Q: The target is dTDP-3-amino-3,4,6-trideoxy-alpha-D-glucopyranose N,N-dimethyltransferase from Actinomycetes: MAGVEISDAMRRIAAGKLPGVPIHVADMRDFDLGERFDVITCLCFSIAYTRGEDELGRVAASIARHLNPGGVVVVEPWWFPERFLDGFVTGSVVEDDGRVVSRVSHSVRDGRTTRMTVRFTIADRSGIREFTEQEVLSLFTEAEYASAFAHAGLRVEHLAGPPNGRGLFVGVRD

The starting design is a 75-residue minibinder: MRRIDFFVELARRFFSPEEAEEFEREVKEIREKASSLRDVAVDIALLLRRFLKLLSSDSPFFVRLWLFRVDYRRR

The predicted pose of the binder on its target:
């Protein structure tokens, strides 16, 4: 098991939770780990941080170069443009011994992108703190996702339904 | 030899006994029911998504790609 993440801050947090799992600071658009894998996952719509079909294609190619023959990539997409609900809101609360974390998000369409605003509130023994993050996510079509991975040489299908109704793309290297 | 058992070992290190037992049952079910690497990969992705949610409950984190070697019997 290995990971790829461009943020060294996120790498450090993940390394603290998963000691002994190598997490490389690298860009998923253009990376080389010097080895191949049987399964690669790109989850939680992280692929939608790419801008335009060229970047999506670079990610697909970089992933495909890291697959063994018969290897499989699984991608959780963001919403397709026709399925995105402009102004969508969602939230969750997690409670654990002496700690409460809430997450509230609001997402709007801006052309071929989503602007998602996320507010976290964290309460613990030392008090309450909060912060807001903004994310920009590309609205790729089903065909654009499929084409990017097919052009990278993978046999691609989209499985509708879970998670969250966005489904999963599955690419197999023959 | 890299196996789905890697997830079992990871769960034993970092989860409560109850969470680890549940996770172990799910990994065993994936291993026993697998008919292809493609089906294993889909099940791994869904299980990993839930596993990472549990790990991030007290300190959120994010990793773009997870990459695995899987010992899978081919026929």
């Amino acid at each position: 098991m290995a990971g790829v993440e461009i943020s060294d801050a996120m790498r450090r947090i993940a390394a603290g939770k998963l000691p002994g799992v190598p997490i490389h600071v690298a860009d998923m658009r253009d990376f080389d780990l010097g080895e191949r894998f049987d399964v690669i996952t790109c989850l939680c719509f992280s692929i939608a941080y790419t801008r335009g079909e060229d970047e999506l294609g670079r990610v697909a190619a970089s992933i495909a170069r890291h697959l063994n023959p018969g290897g499989v990539v699984v991608v959780e997409p963001w919403w397709f443009p026709e399925r995105f609900l402009d102004g969508f809101v969602t939230g969750s609360v997690v409670e654990d011994d002496g700690r409460v974390v809430s997450r509230v998000s609001h997402s709007v369409r801006d052309g071929r992108t989503t602007r998602m605003t996320v507010r976290f509130t964290i309460a613990d023994r030392s008090g309450i703190r909060e912060f807001t993050e903004q994310e920009v996510l590309s609205l790729f079509t089903e065909a654009e996702y499929a084409s990017a991975f097919a052009h990278a040489g993978l046999r691609v299908e989209h499985l509708a339904g879970p998670p969250n109704g966005r489904g999963l793309f599955v690419g197999v290297r023959d | 030899m890299r196996r789905i058992d890697f997830f079992v070992e990871l769960a034993r290190r970092f989860f409560s006994p109850e969470e680890a037992e549940e996770f172990e049952r799910e990994v065993k079910e994936i291993r026993e029911k697998a008919s292809s690497l493609r089906d294993v990969a889909v099940d791994i992705a869904l299980l990993l998504r839930r596993f990472l949610k549990l790990l991030s409950s007290d300190s959120p984190f994010f990793v773009r790609l997870w990459l695995f070697r899987v010992d899978y019997r081919r026929r």

Where do they meet?

A: The binder's strand, R64 to F68, pairs with the target's backbone around A2 to V4 and D38 to T41. Its third helix covers target V72, V74 and L159, and its first helix lies near target L18. Every structure and binding outcome here is computed, not measured.

Q: What does R13->Y + R49->K do to the binder?

A: Predicted affinity increases, making this the best design so far. R13 had no steady partner, whereas Y13 rests against target R99, V101 and I122. K49 keeps the salt bridge to target E76 and adds contact with L43. The pose also shifts, so neither swap can take sole credit.

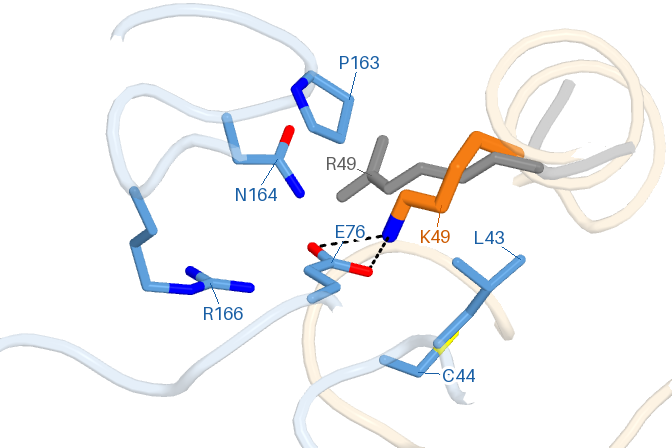
R49->K near target L43, E76 and P163, with the old side chain gray, the new one orange and target residues blue. These views use one predicted model apiece and draw its polar contacts as dashes; some don't hold up in repeat predictions, and the text doesn't count them.

Q: And K49->M + L65->A?

A: Predicted affinity decreases sharply, so both are dropped. M49 cannot form the salt bridge to target E76. L65 filled a pocket of target V4, M28, F31, C42 and I63, of which alanine reaches only M28. The backbone pairing survives, so the emptied pocket is a plausible cause.

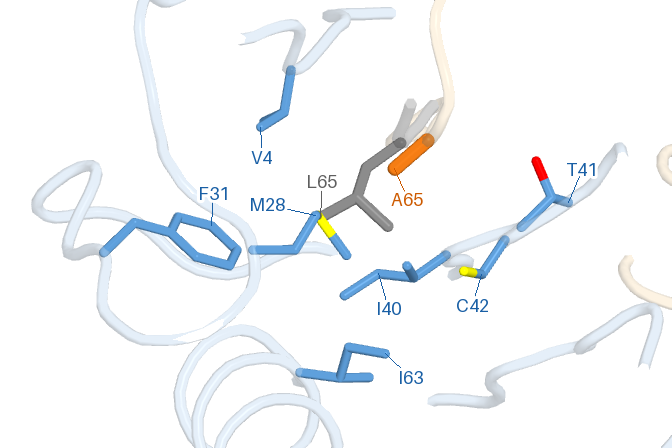
L65->A among target V4, M28, F31, C42 and I63.

Q: What about F14->N + F62->H + R64->F + R69->K?

A: Predicted affinity increases, and all four are carried forward. F64 trades a salt bridge with target E5 for broader contact extending to I6, M28, S46 and Y49. N14 hydrogen-bonds to the backbone of target K17, H62 keeps M10 but loses A14, and K69 retains the E35 salt bridge while touching F37. The pose shifts, and the individual contributions cannot be separated.

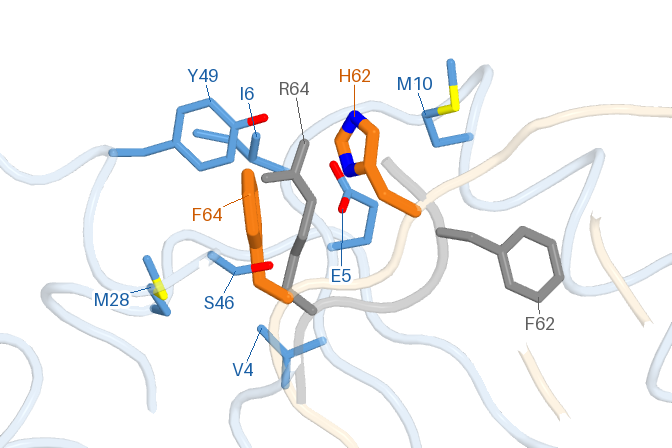
R64->F and F62->H beside target E5, I6, M10, M28 and Y49.

Q: How does D58->F + W66->E fare?

A: There is a large decrease in predicted affinity, and neither stays. F58 gives up a salt bridge with target K17 and meets R103 and F120 in a shifted pose. W66 spanned target M1, A2, G3, L18 and I23; glutamate keeps only M1 of these, though it hydrogen-bonds to T41. A charge probably suits this nonpolar patch poorly.

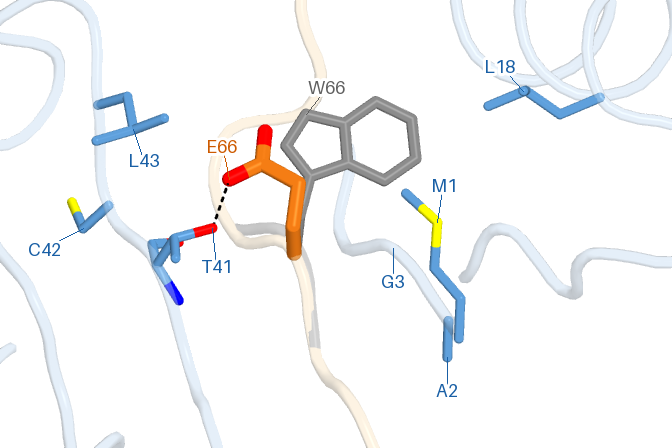
W66->E near target M1, L18 and T41.

Q: And L48->Y + F51->L?

A: Predicted affinity decreases, so the pair is set aside. Y48 touches target L43 just as leucine did, while the smaller L51 loses target L18. The binder shifts and L10 leaves L18 too, suggesting that covering this leucine helps.

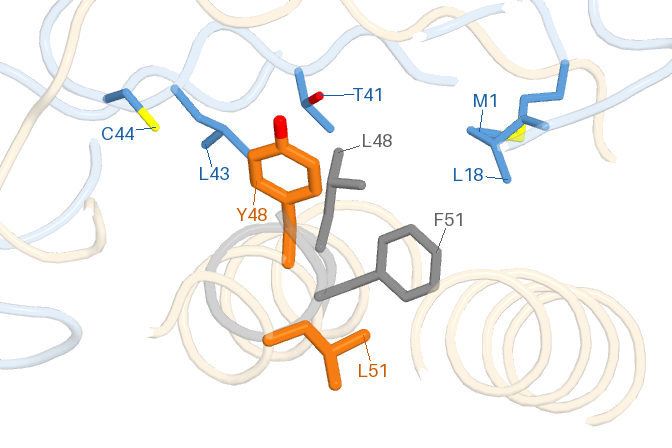
L48->Y and F51->L near target L18 and L43.

Q: What happens with A45->R + F68->L?

A: Predicted affinity decreases steeply, with no reliable placement of the binder, and both are discarded. A45 sat against target V74, and F68 against M1 and V39. Arginine may be too bulky there, or leucine too small, but the new contacts are unknown.

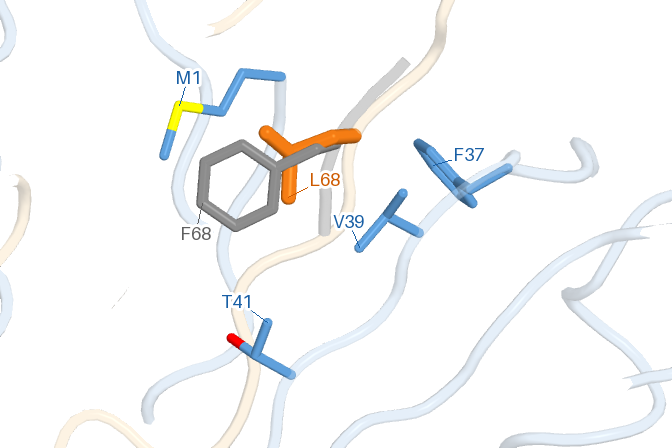
F68->L with target M1, F37, V39 and T41.

Q: What about F6->R + S57->R?

A: The pair increases predicted affinity and joins the best design so far. F6 leaned on target G20 and V21, whereas R6 hydrogen-bonds to the backbone of P19 and G20, a natural match for arginine's donor groups. S57 only grazed target R99; R57 reaches V94 and forms a salt bridge with D96. Either gain may offset the lost bridge between binder D58 and target K17.

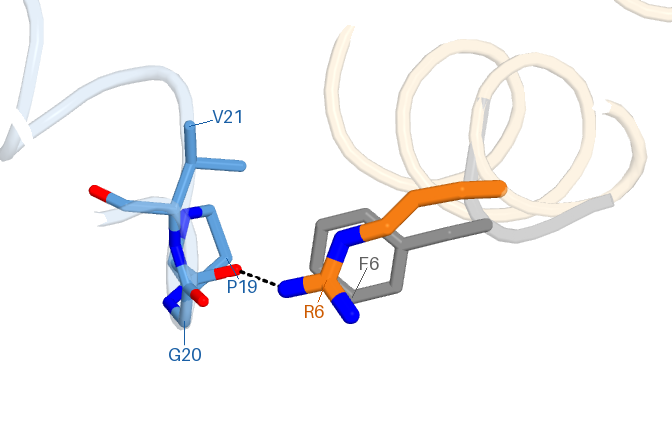
F6->R beside target P19, G20 and V21.

Q: And K49->L + F64->A?

A: Predicted affinity is essentially unchanged, and neither is kept. L49 loses the salt bridge to target E76 but touches L43 and P163. A64 loses most of the ring's contacts while keeping its backbone pairing with target V4. Neither the bridge nor the ring looks essential, which points to L65->A as the likelier cause of the earlier loss alongside K49->M.

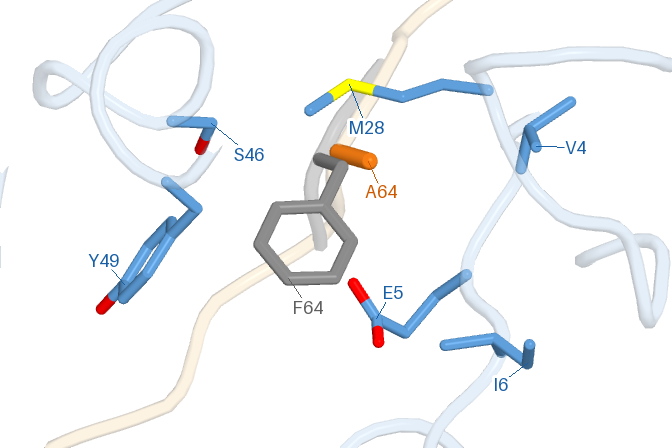
F64->A near target V4, E5, M28 and Y49.

Q: How about F7->K + A41->G + F51->M + R73->H?

A: Predicted affinity decreases greatly, and all are dropped. G41 only brushes target V39 and V72, where alanine fitted, and glycine tends to destabilize helices. M51 loses target L18, H73 loses a salt bridge to D38, and K7 moves from the edge of M1 to M10 as the pose shifts. Any of these could contribute.

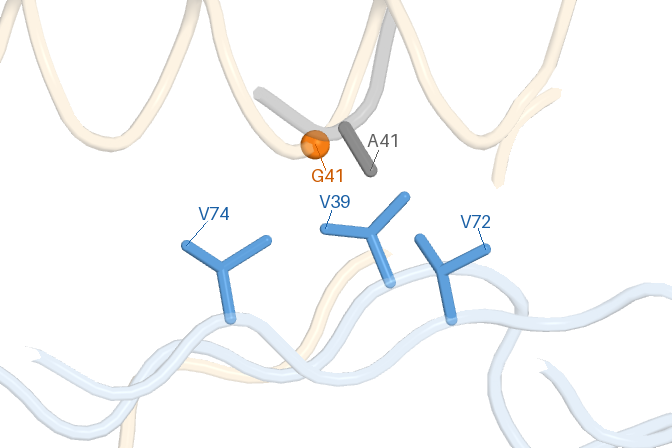
A41->G facing target V39, V72 and V74.

Q: What does L55->R + R57->Y give?

A: A large decrease in predicted affinity, so neither is retained. L55 lay against target K17 and L18, but R55 finds no steady partner, perhaps disfavored by the lysine's like charge. Y57 exchanges target V94 and the D96 salt bridge for S92, and the binder settles differently.

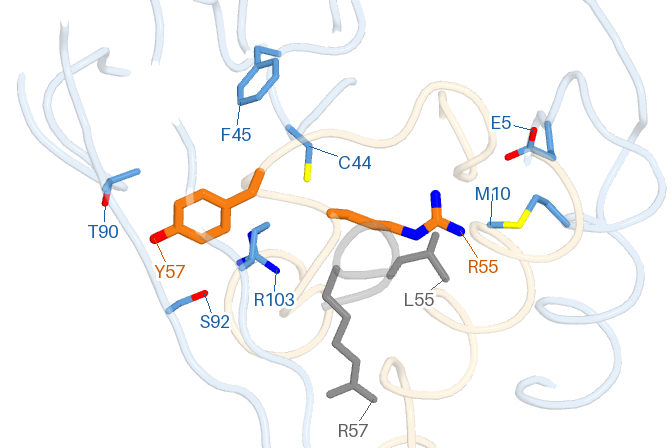
L55->R and R57->Y near target M10, F45, S92 and R103, with the old binder laid onto the new pose.

Q: And R6->N + A41->M + V63->R + W66->F?

A: Predicted affinity decreases sharply, the binder's position becomes uncertain, and none is kept. R6 had bonded to the backbone of target P19 and G20, A41 fitted against V39 and V72, and V63 and W66 shared G3 and I23. Crowding at binder positions 41 or 63 is possible, but no trustworthy contacts show it.

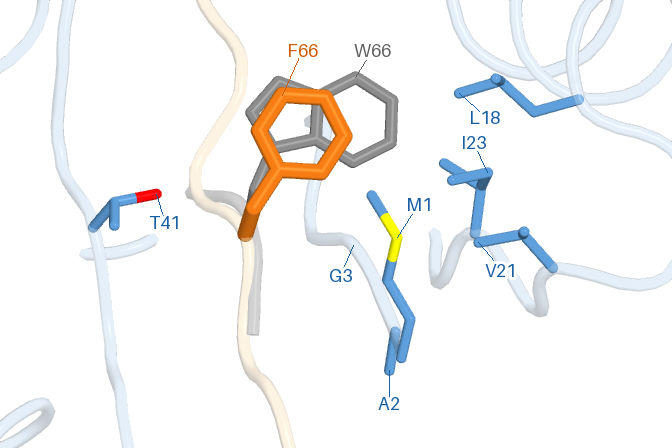
W66->F near target M1, G3, L18 and I23.

Q: What about R3->D + L48->N?

A: Predicted affinity increases, giving a new best design so far. R3 had no steady contact, while D3 touches target M1 and hydrogen-bonds to its backbone. N48 keeps target L43 and turns a simple contact with T41 into a hydrogen bond, as suits a threonine's hydroxyl. Binder R6 and F7 also gain M1, although L55 loses L18.

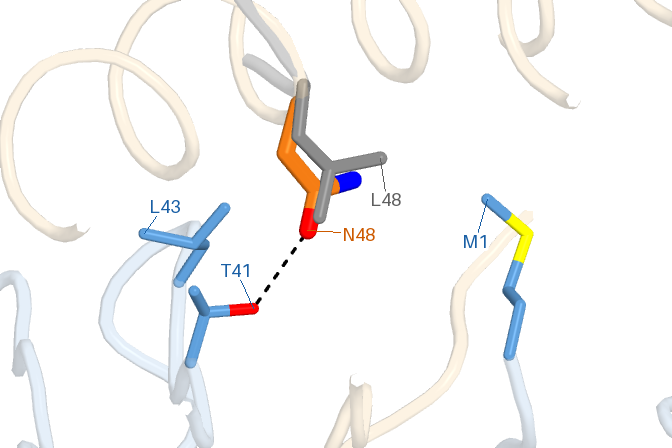
L48->N beside target M1, T41 and L43.

Q: And L37->Y + F61->V?

A: Predicted affinity holds about level, and the swaps are not adopted. Y37 only skims target G70 and V72, where leucine sat against V72. V61 keeps target A14 and K17 but loses M10 and I13. The contacts do not explain why these losses cost so little.

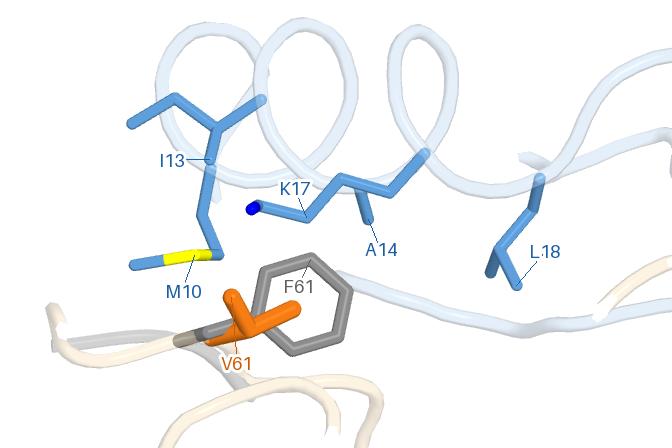
F61->V facing target M10, I13, A14 and K17.

Q: How does L37->Q + K49->N do?

A: It increases predicted affinity, and both carry forward. Q37 still touches target V72. N49 keeps P163 but gives up C44 and the E76 salt bridge. It also removes a positive charge near target R166, yet so did leucine, in a design with no gain, so the contacts leave the improvement unexplained.

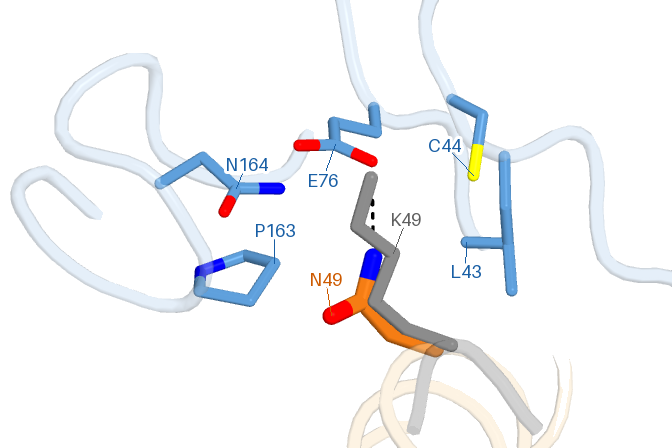
K49->N near target C44, E76 and P163.

Q: What about V63->M + F64->I?

A: Predicted affinity barely moves, so the best design so far stands. M63 adds target V4 to G3 and I23. I64 loses target I6, S46 and Y49 but keeps E5, M28 and the V4 backbone pairing, again suggesting that position 64 tolerates different side chains.

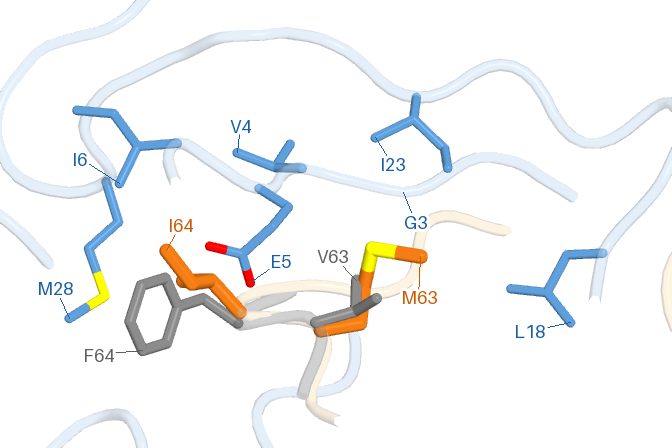
F64->I and V63->M near target G3, V4, E5, I23 and M28.

Q: And F61->W + F68->A?

A: Predicted affinity decreases heavily, and both are dropped. W61 keeps target I13 and A14, exchanging M10 and K17 for L18. A68 retains its backbone pairing but loses target M1 and V39. That lost ring is a likely cause, since the design with F68->L also fared badly, though neither swap appears alone.

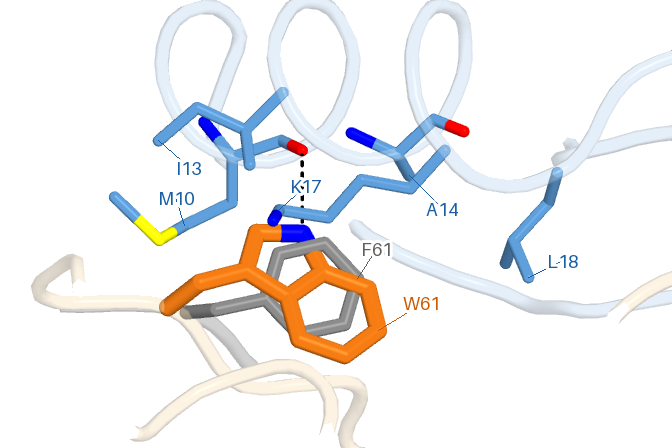
F61->W among target M10, I13, A14, K17 and L18.

Q: Which design is best overall?

A: The one completed by L37->Q + K49->N, with predicted affinity far above the start and a confidently modelled interface: MRDIDRFVELARYNFSPEEAEEFEREVKEIREKASSQRDVAVDIALLNNRFLKLLSRDSPFHVFLWLFKVDYRRR

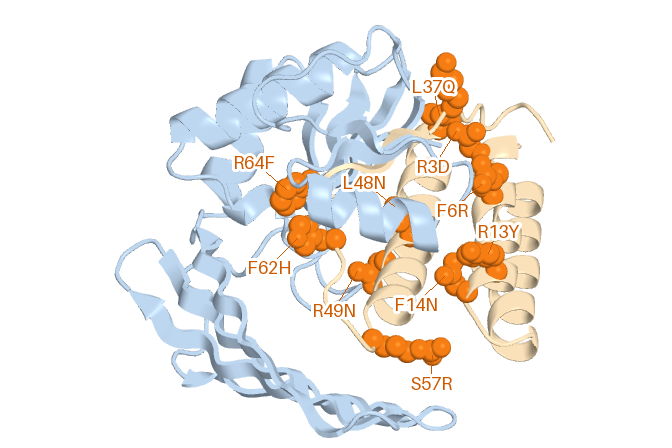
The final complex, target pale blue and binder pale orange, with side chains that differ from the start as orange spheres.

Q: What does this target want from a binder?

A: The predictions favor a backbone-paired strand with large nonpolar side chains: L65 in the pocket around target F31 and C42, W66 over M1 and L18, and F68 against V39. On the binder's third helix, they favor alanines at 41 and 45 facing the target's valines, with nonpolar F51 and L55 near L18 and K17.

Around that core, favored designs carry hydrogen-bonding side chains: D3, R6, Y13 and N14 reach the target's backbone, and N48 meets T41. R57 accompanies a gain, position 64 is tolerant, and position 49 needs no salt bridge.

The predictions argue against shrinking binder positions 65, 66 or 68, putting charges at 55 or 66, or replacing those alanines. Each warning comes from combined swaps, so blame on any one position remains an inference.